Biochemist: The target is a bacterial nucleotidyltransferase: MIPEELSLVSDDLTRITARLAEVLVMEKSDVIRDSAVKRFELCFESAWKAIKVFARLQGKECYSPRECFRTAYQLGLVHYETDWLDMVKDRNEVTHLYKEDFANEVYGRLPRYLAHFQTLIEALKIRSKDFASPST

The starting minibinder is: NLSDEIDEAIDDEYERMIEALLARFQELQRQLRANPGSEELKAKIAATLQATTAVVRAQERHRRAWRERRAQ

Predicted complex (target, then binder):
Amino acid sequence: MIPEELSLVSDDLTRITARLAEVLVMEKSDVIRDSAVKRFELCFESAWKAIKVFARLQGKECYSPRECFRTAYQLGLVHYETDWLDMVKDRNEVTHLYKEDFANEVYGRLPRYLAHFQTLIEALKIRSKDFASPST
Amino acid sequence: NLSDEIDEAIDDEYERMIEALLARFQELQRQLRANPGSEELKAKIAATLQATTAVVRAQERHRRAWRERRAQ
Repeated sequence: MIPEELSLVSDDLTRITARLAEVLVMEKSDVIRDSAVKRFELCFESAWKAIKVFARLQGKECYSPRECFRTAYQLGLVHYETDWLDMVKDRNEVTHLYKEDFANEVYGRLPRYLAHFQTLIEALKIRSKDFASPST
Repeated sequence: NLSDEIDEAIDDEYERMIEALLARFQELQRQLRANPGSEELKAKIAATLQATTAVVRAQERHRRAWRERRAQ
């Protein structure tokens, strides 16, 4: 049986990641770009929260996105530490000061970030079996 | 050592593939802006997104195996 909290956060990440994928096949416009960037922010938030839950089940605590992504790398949940840390930089920048030129740059990176969210979802599914209880 | 050089070269090839797919995404978006509503272009974009994920997954598998060899 997979722990309920891990299942809930993994489902959240799956749903918002699908929403990001949907918007990326739409014609780019200022509205679609801004929607895609917002969906990226939501994916980012869901991803580090899911990692936080996973890490806790492995006996590790992490308290920030950067720390959680580094912990995920240390636990072998992900193998792209630098790309996850690049997401932290982009997420912080779009939150602090939203500029159209920077939003366009982030938009161009979203297919790579989407690929990482989808890969993380698969890794969480595989690794969640580590916590499944055998029959009592 | 020679094994690390080979593994690094393989990883570099994955990075080049991903960069090419990102460039293809941007070009397809430019074409879609010139022909809005094209279902053919939207399908090509979806395929590019799927290909990008497939390459990232393959690179993750390579990096996992590389880490395991180095940990021995």

Structural biologist: Every structure and every effect on binding here is computed, not measured.

Biochemist: Is Q to E at binder position 29 something I'd regret ordering?

Structural biologist: Probably; predicted binding gets worse. Q29, in helix 1, hydrogen-bonds to the target's Y107 and the backbone of L24, M26 and K28. The mutant has no reliable pose, perhaps because glutamate cannot donate hydrogen bonds as an amide does. The start remains our working design.

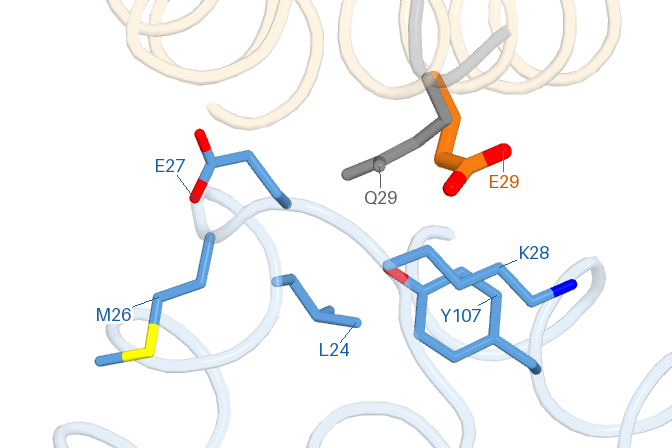
Q to E at 29 near target L24, M26, K28 and Y107, with the old side chain gray, the new orange and target residues blue. In every panel, a dashed line is a polar contact in that particular model; the discussion ignores those that don't recur across predictions.

Biochemist: What does L to I at position 49 do to the strength of the complex?

Structural biologist: Nothing notable is predicted. From helix 2, leucine rests against target L24, P111 and L114; isoleucine reaches only L24. Binder Q26 and T52 gain packing while T53 and R57 lose some, which may even out. Leucine stays.

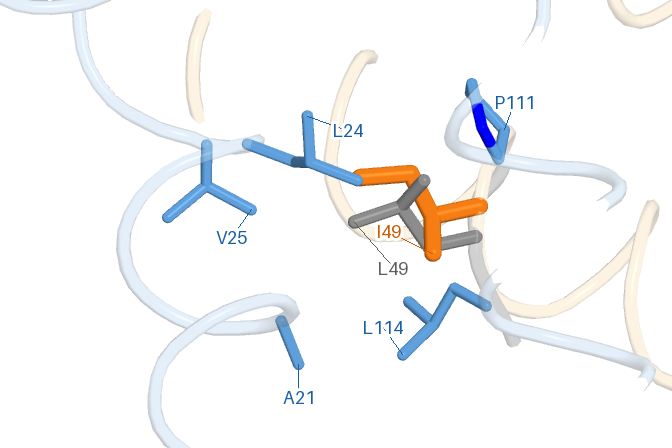
L to I at 49 near target L24, P111 and L114.

Biochemist: Does T to S at position 53 cost us anything?

Structural biologist: No cost; computed binding holds. Threonine sits against target A115 and Q118, hydrogen-bonding to the latter. Serine retains a hydroxyl, but its pose is too uncertain to say the bond survives. We keep threonine.

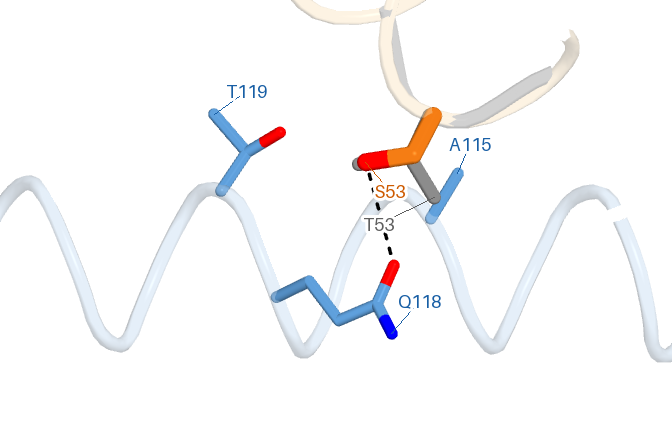
T to S at 53 near target A115, Q118 and T119.

Biochemist: With L to R at 32, K to L at 42, L to I at 49 and E to L at 60, would binding remain the same?

Structural biologist: No, it is expected to decrease. No dependable pose emerges. Leucine at 60 cannot make glutamate's hydrogen bond to the target's H79 backbone, but the combined swaps prevent assigning blame. None is kept.

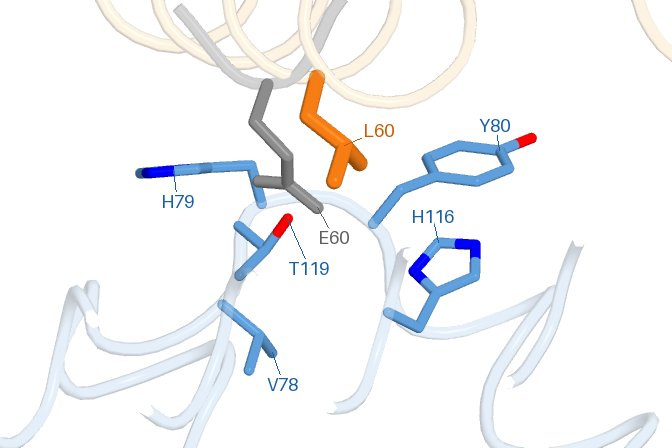
E to L at 60 near target V78, H79 and Y80.

Biochemist: Would I regret ordering A to L at position 47?

Structural biologist: No, predicted binding improves greatly. Neither residue touches the target consistently, so the contacts don't explain it. Leucine might stabilize the binder's own helices, but that is conjecture. This becomes the working design.

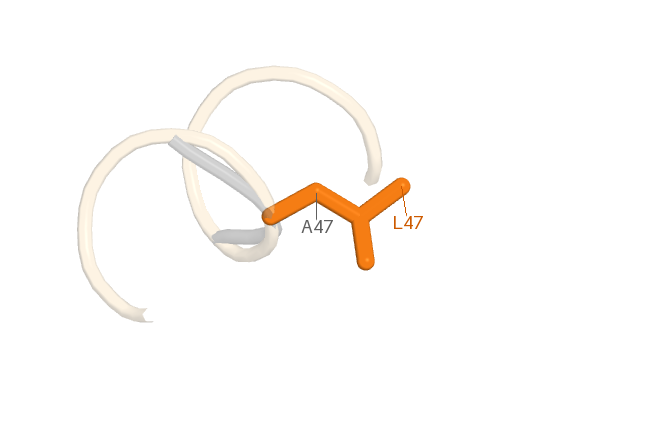
A to L at 47, with no target residue close enough to draw.

Biochemist: How does R to A at position 64 affect the complex's strength?

Structural biologist: Hardly at all, by prediction. Alanine still meets target H79, and binder L49 picks up target L114. Arginine's long, charged side chain seems dispensable, though it stays for now.

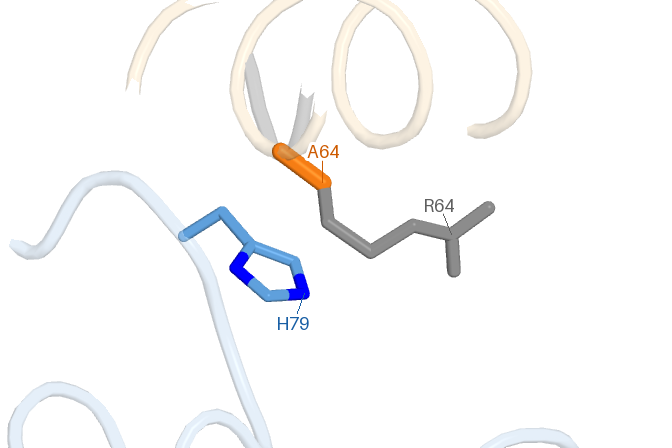
R to A at 64 beside target H79.

Biochemist: Do we sacrifice any binding with I to Y at position 18?

Structural biologist: Yes, modelled binding falls. Both lie against target R112, but with tyrosine, binder E19 loses its salt bridge to that arginine and L22 its packing there. The bulky ring may disrupt its neighbours. Isoleucine stays.

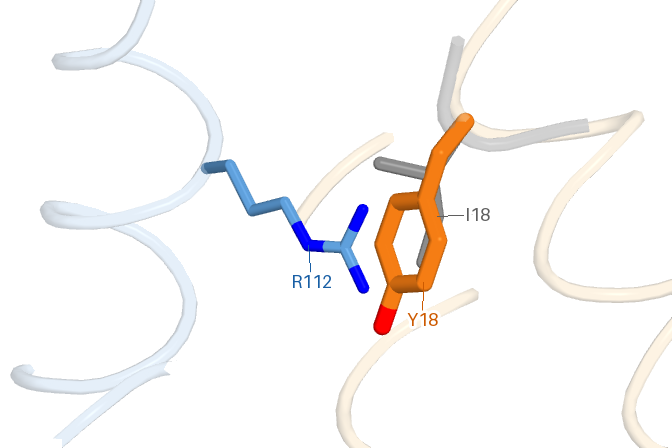
I to Y at 18 beside target R112.

Biochemist: If F to I at position 25 were the only difference, would binding remain the same?

Structural biologist: No, it is predicted to drop sharply. Phenylalanine nestles against target L24, Y107 and P111, and the mutant cannot be placed confidently. A shorter, branched side chain probably cannot cover that hydrophobic patch. We keep the ring.

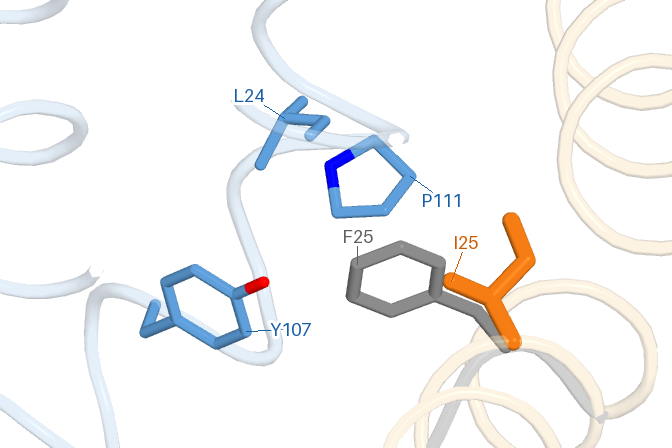
F to I at 25, overlaid on the earlier design's pose, near target L24, Y107 and P111.

Biochemist: Is E to A at position 60 an order I'd regret?

Structural biologist: Probably; computed binding worsens. Glutamate leans on target H79 and hydrogen-bonds to its backbone. Alanine instead touches Y80, with a backbone hydrogen bond, and binder R63 loses H79 too. That loosened hold on H79 likely matters, so glutamate stays.

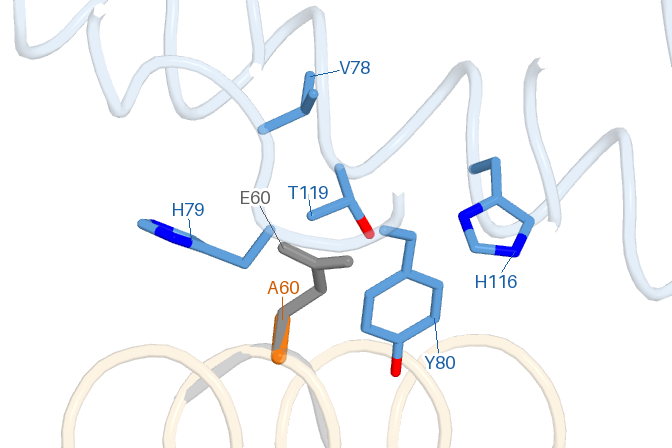
E to A at 60 near target H79 and Y80.

Biochemist: What does Q to E at position 29 do now that we carry L47?

Structural biologist: It greatly weakens the predicted complex. Glutamate retains hydrogen bonds to target Y107 and the K28 backbone, but loses those to the L24 and M26 backbone. That fits backbone carbonyls needing glutamine's amide as a donor. Glutamine stays.

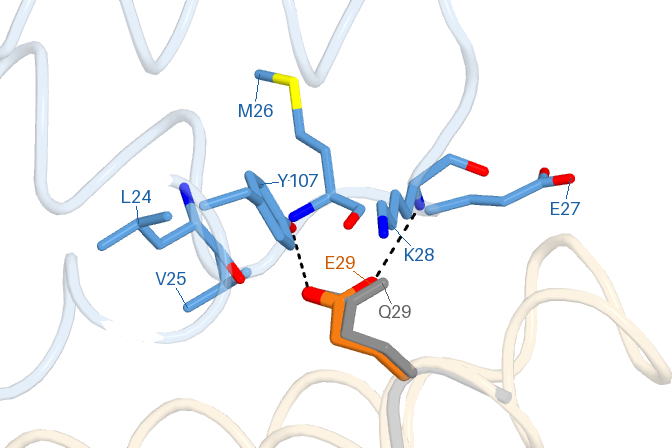
Q to E at 29 near target L24, M26, K28 and Y107.

Biochemist: Does R to W at position 33 cost any binding?

Structural biologist: Yes, the prediction is weaker. Both residues only graze target E27 and K28, while distant binder R63 loses contact with target H79. The local contacts offer no clear explanation, and we discard the swap.

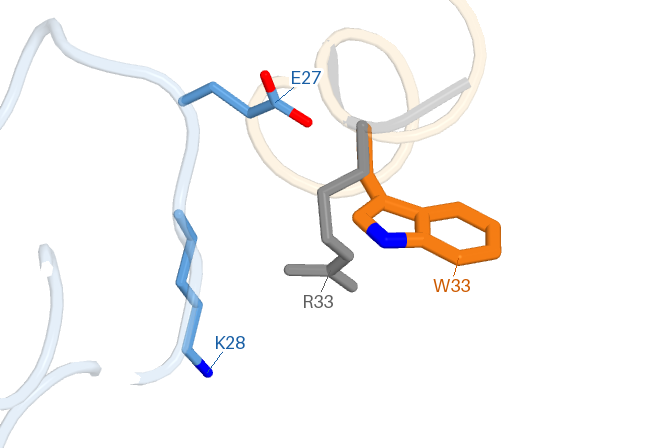
R to W at 33 near target E27 and K28.

Biochemist: With only V to T at position 56, would binding stay the same?

Structural biologist: No, it is expected to decline. Both contact target A115 and H116, and binder E60 even gains target T119. The shapes are similar, so burying a hydroxyl in place of a methyl may be the penalty. Valine stays.

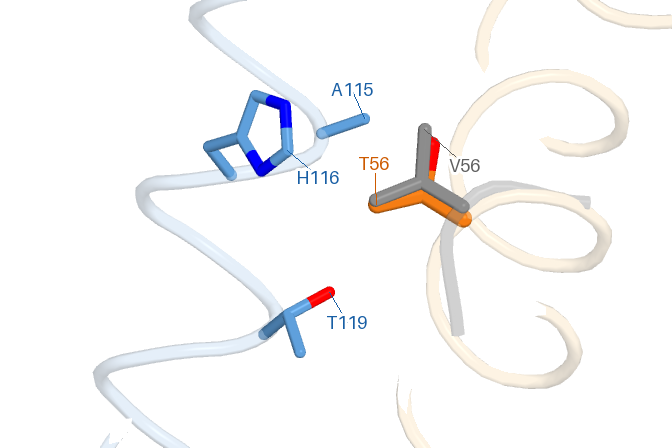
V to T at 56 near target A115 and H116.

Biochemist: Would I regret R to K at position 64?

Structural biologist: No, modelled binding improves. Lysine lies against target H79 just as arginine and alanine do, so the contacts don't reveal why. K64 joins L47 in the working design.

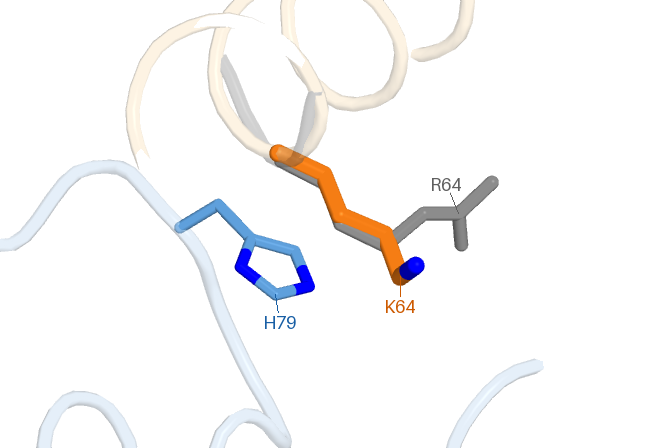
R to K at 64 beside target H79.

Biochemist: What do R to L at 33, A to N at 46, L to G at 49 and V to L at 56 do to the complex?

Structural biologist: They weaken it severely in the prediction, leaving no trustworthy pose. Glycine removes the side chain covering target L24, P111 and L114, and leucine might crowd A115 and H116. Neither explanation is isolated, and we keep none of these.

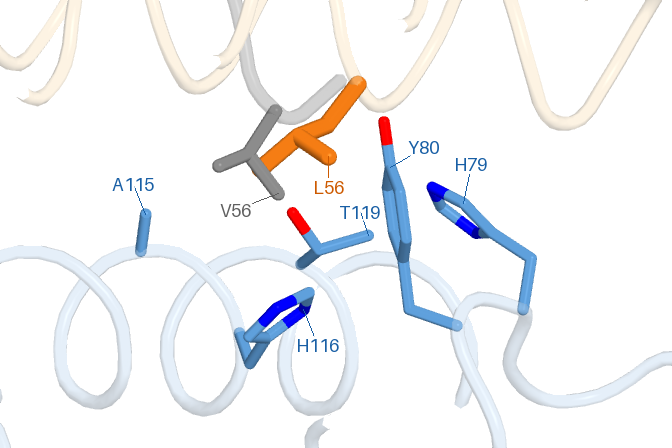
V to L at 56 near target A115, H116 and T119.

Biochemist: Is there a cost to I to Y at 18, E to H at 60, R to V at 63 and R to W at 67?

Structural biologist: Yes, a large predicted loss, with the binder's placement unresolved. Y18 is already unfavourable alone, and the other swaps replace residues contacting target Y73, H79 and Y80. Their shares are unknown. The working design stands.

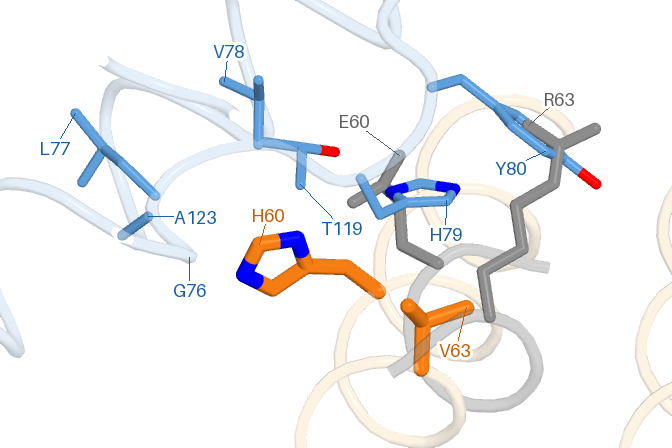
E to H at 60 and R to V at 63 near target V78, H79 and Y80.

Biochemist: If L to R at position 32 were the only change, would binding remain the same?

Structural biologist: Yes, about the same by prediction. Arginine preserves the contact with target E27 and adds a hydrogen bond to the V25 backbone, but binder P36 loses E27. These may cancel. Leucine stays.

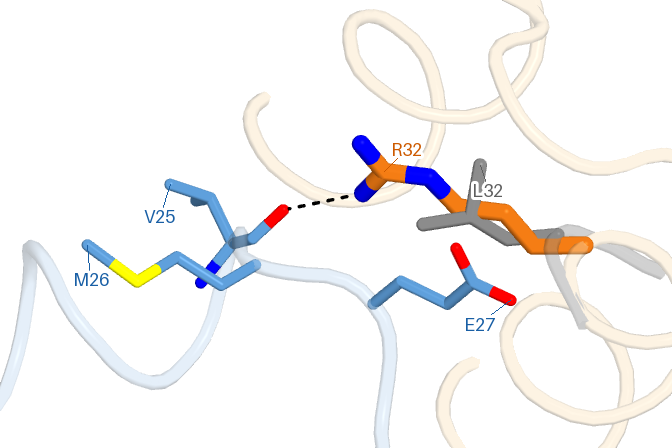
L to R at 32 near target V25, M26 and E27.

Biochemist: Would I regret ordering I to L at 18, R to N at 33, R to Y at 63 and R to W at 67?

Structural biologist: No, predicted binding improves. L18 still meets target R112. N33 hydrogen-bonds to target E27 and the K28 backbone, where arginine only brushed E27. Y63 keeps target H79 and Y80, while W67 trades Y73 for H79. Binder E15 and E60 gain hydrogen bonds to Y80 and H79 respectively, though R57 loses its bond to the target's Q118 backbone. Rings around the histidine and a better-placed amide could both help, but credit goes to the set, which enters the working design.

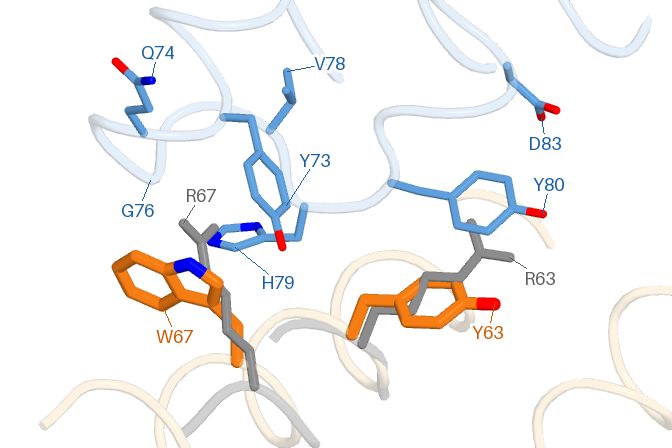
R to W at 67 and R to Y at 63 near target Y73, H79 and Y80.

Biochemist: What do K to E at 42, R to K at 57, E to M at 60 and Y to E at 63 do to the complex's strength?

Structural biologist: They lower it in the model. E42 remains peripheral, and E63 still touches target H79 and Y80. K57 keeps the salt bridge to target E122 but loses T119. M60 preserves packing while forfeiting the hydrogen bonds to H79 and Y80, a plausible but unproven cause. We drop them all.

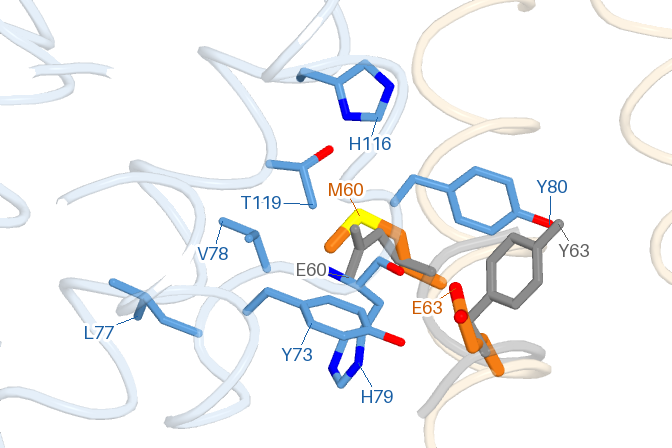
E to M at 60 and Y to E at 63 near target V78, H79, Y80 and T119.

Biochemist: Which design comes out best overall?

Structural biologist: The one carrying L18, N33, L47, Y63, K64 and W67, predicted to bind far better than the start: NLSDEIDEAIDDEYERMLEALLARFQELQRQLNANPGSEELKAKIALTLQATTAVVRAQERHYKAWWERRAQ

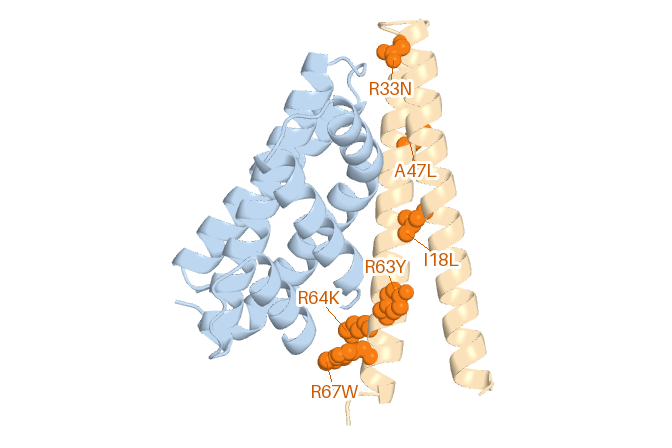
The final complex, with the target pale blue, the binder pale orange and side chains differing from the start as orange spheres.

Biochemist: What does this target want from a binder?

Structural biologist: The predictions favor a hydrophobic core: an aromatic ring at binder 25 against target L24, Y107 and P111, leucine or isoleucine at 49, and valine at 56 against A115 and H116. Around it, they favor glutamine at 29 to bond with the target's backbone, and glutamate at 60 for H79 and Y80. Binder E15 and R57 pair with target R112 and E122, though neither is tested alone.

Leucine at 47 and lysine at 64 help for unclear reasons, while L18, N33, Y63 and W67 are supported only as a group. Positions 32 and 53 tolerate the swaps tried. The predictions argue against tyrosine at 18, tryptophan at 33, an acid at 29, a hydroxyl at 56, and giving up the ring at 25 or the glutamate at 60.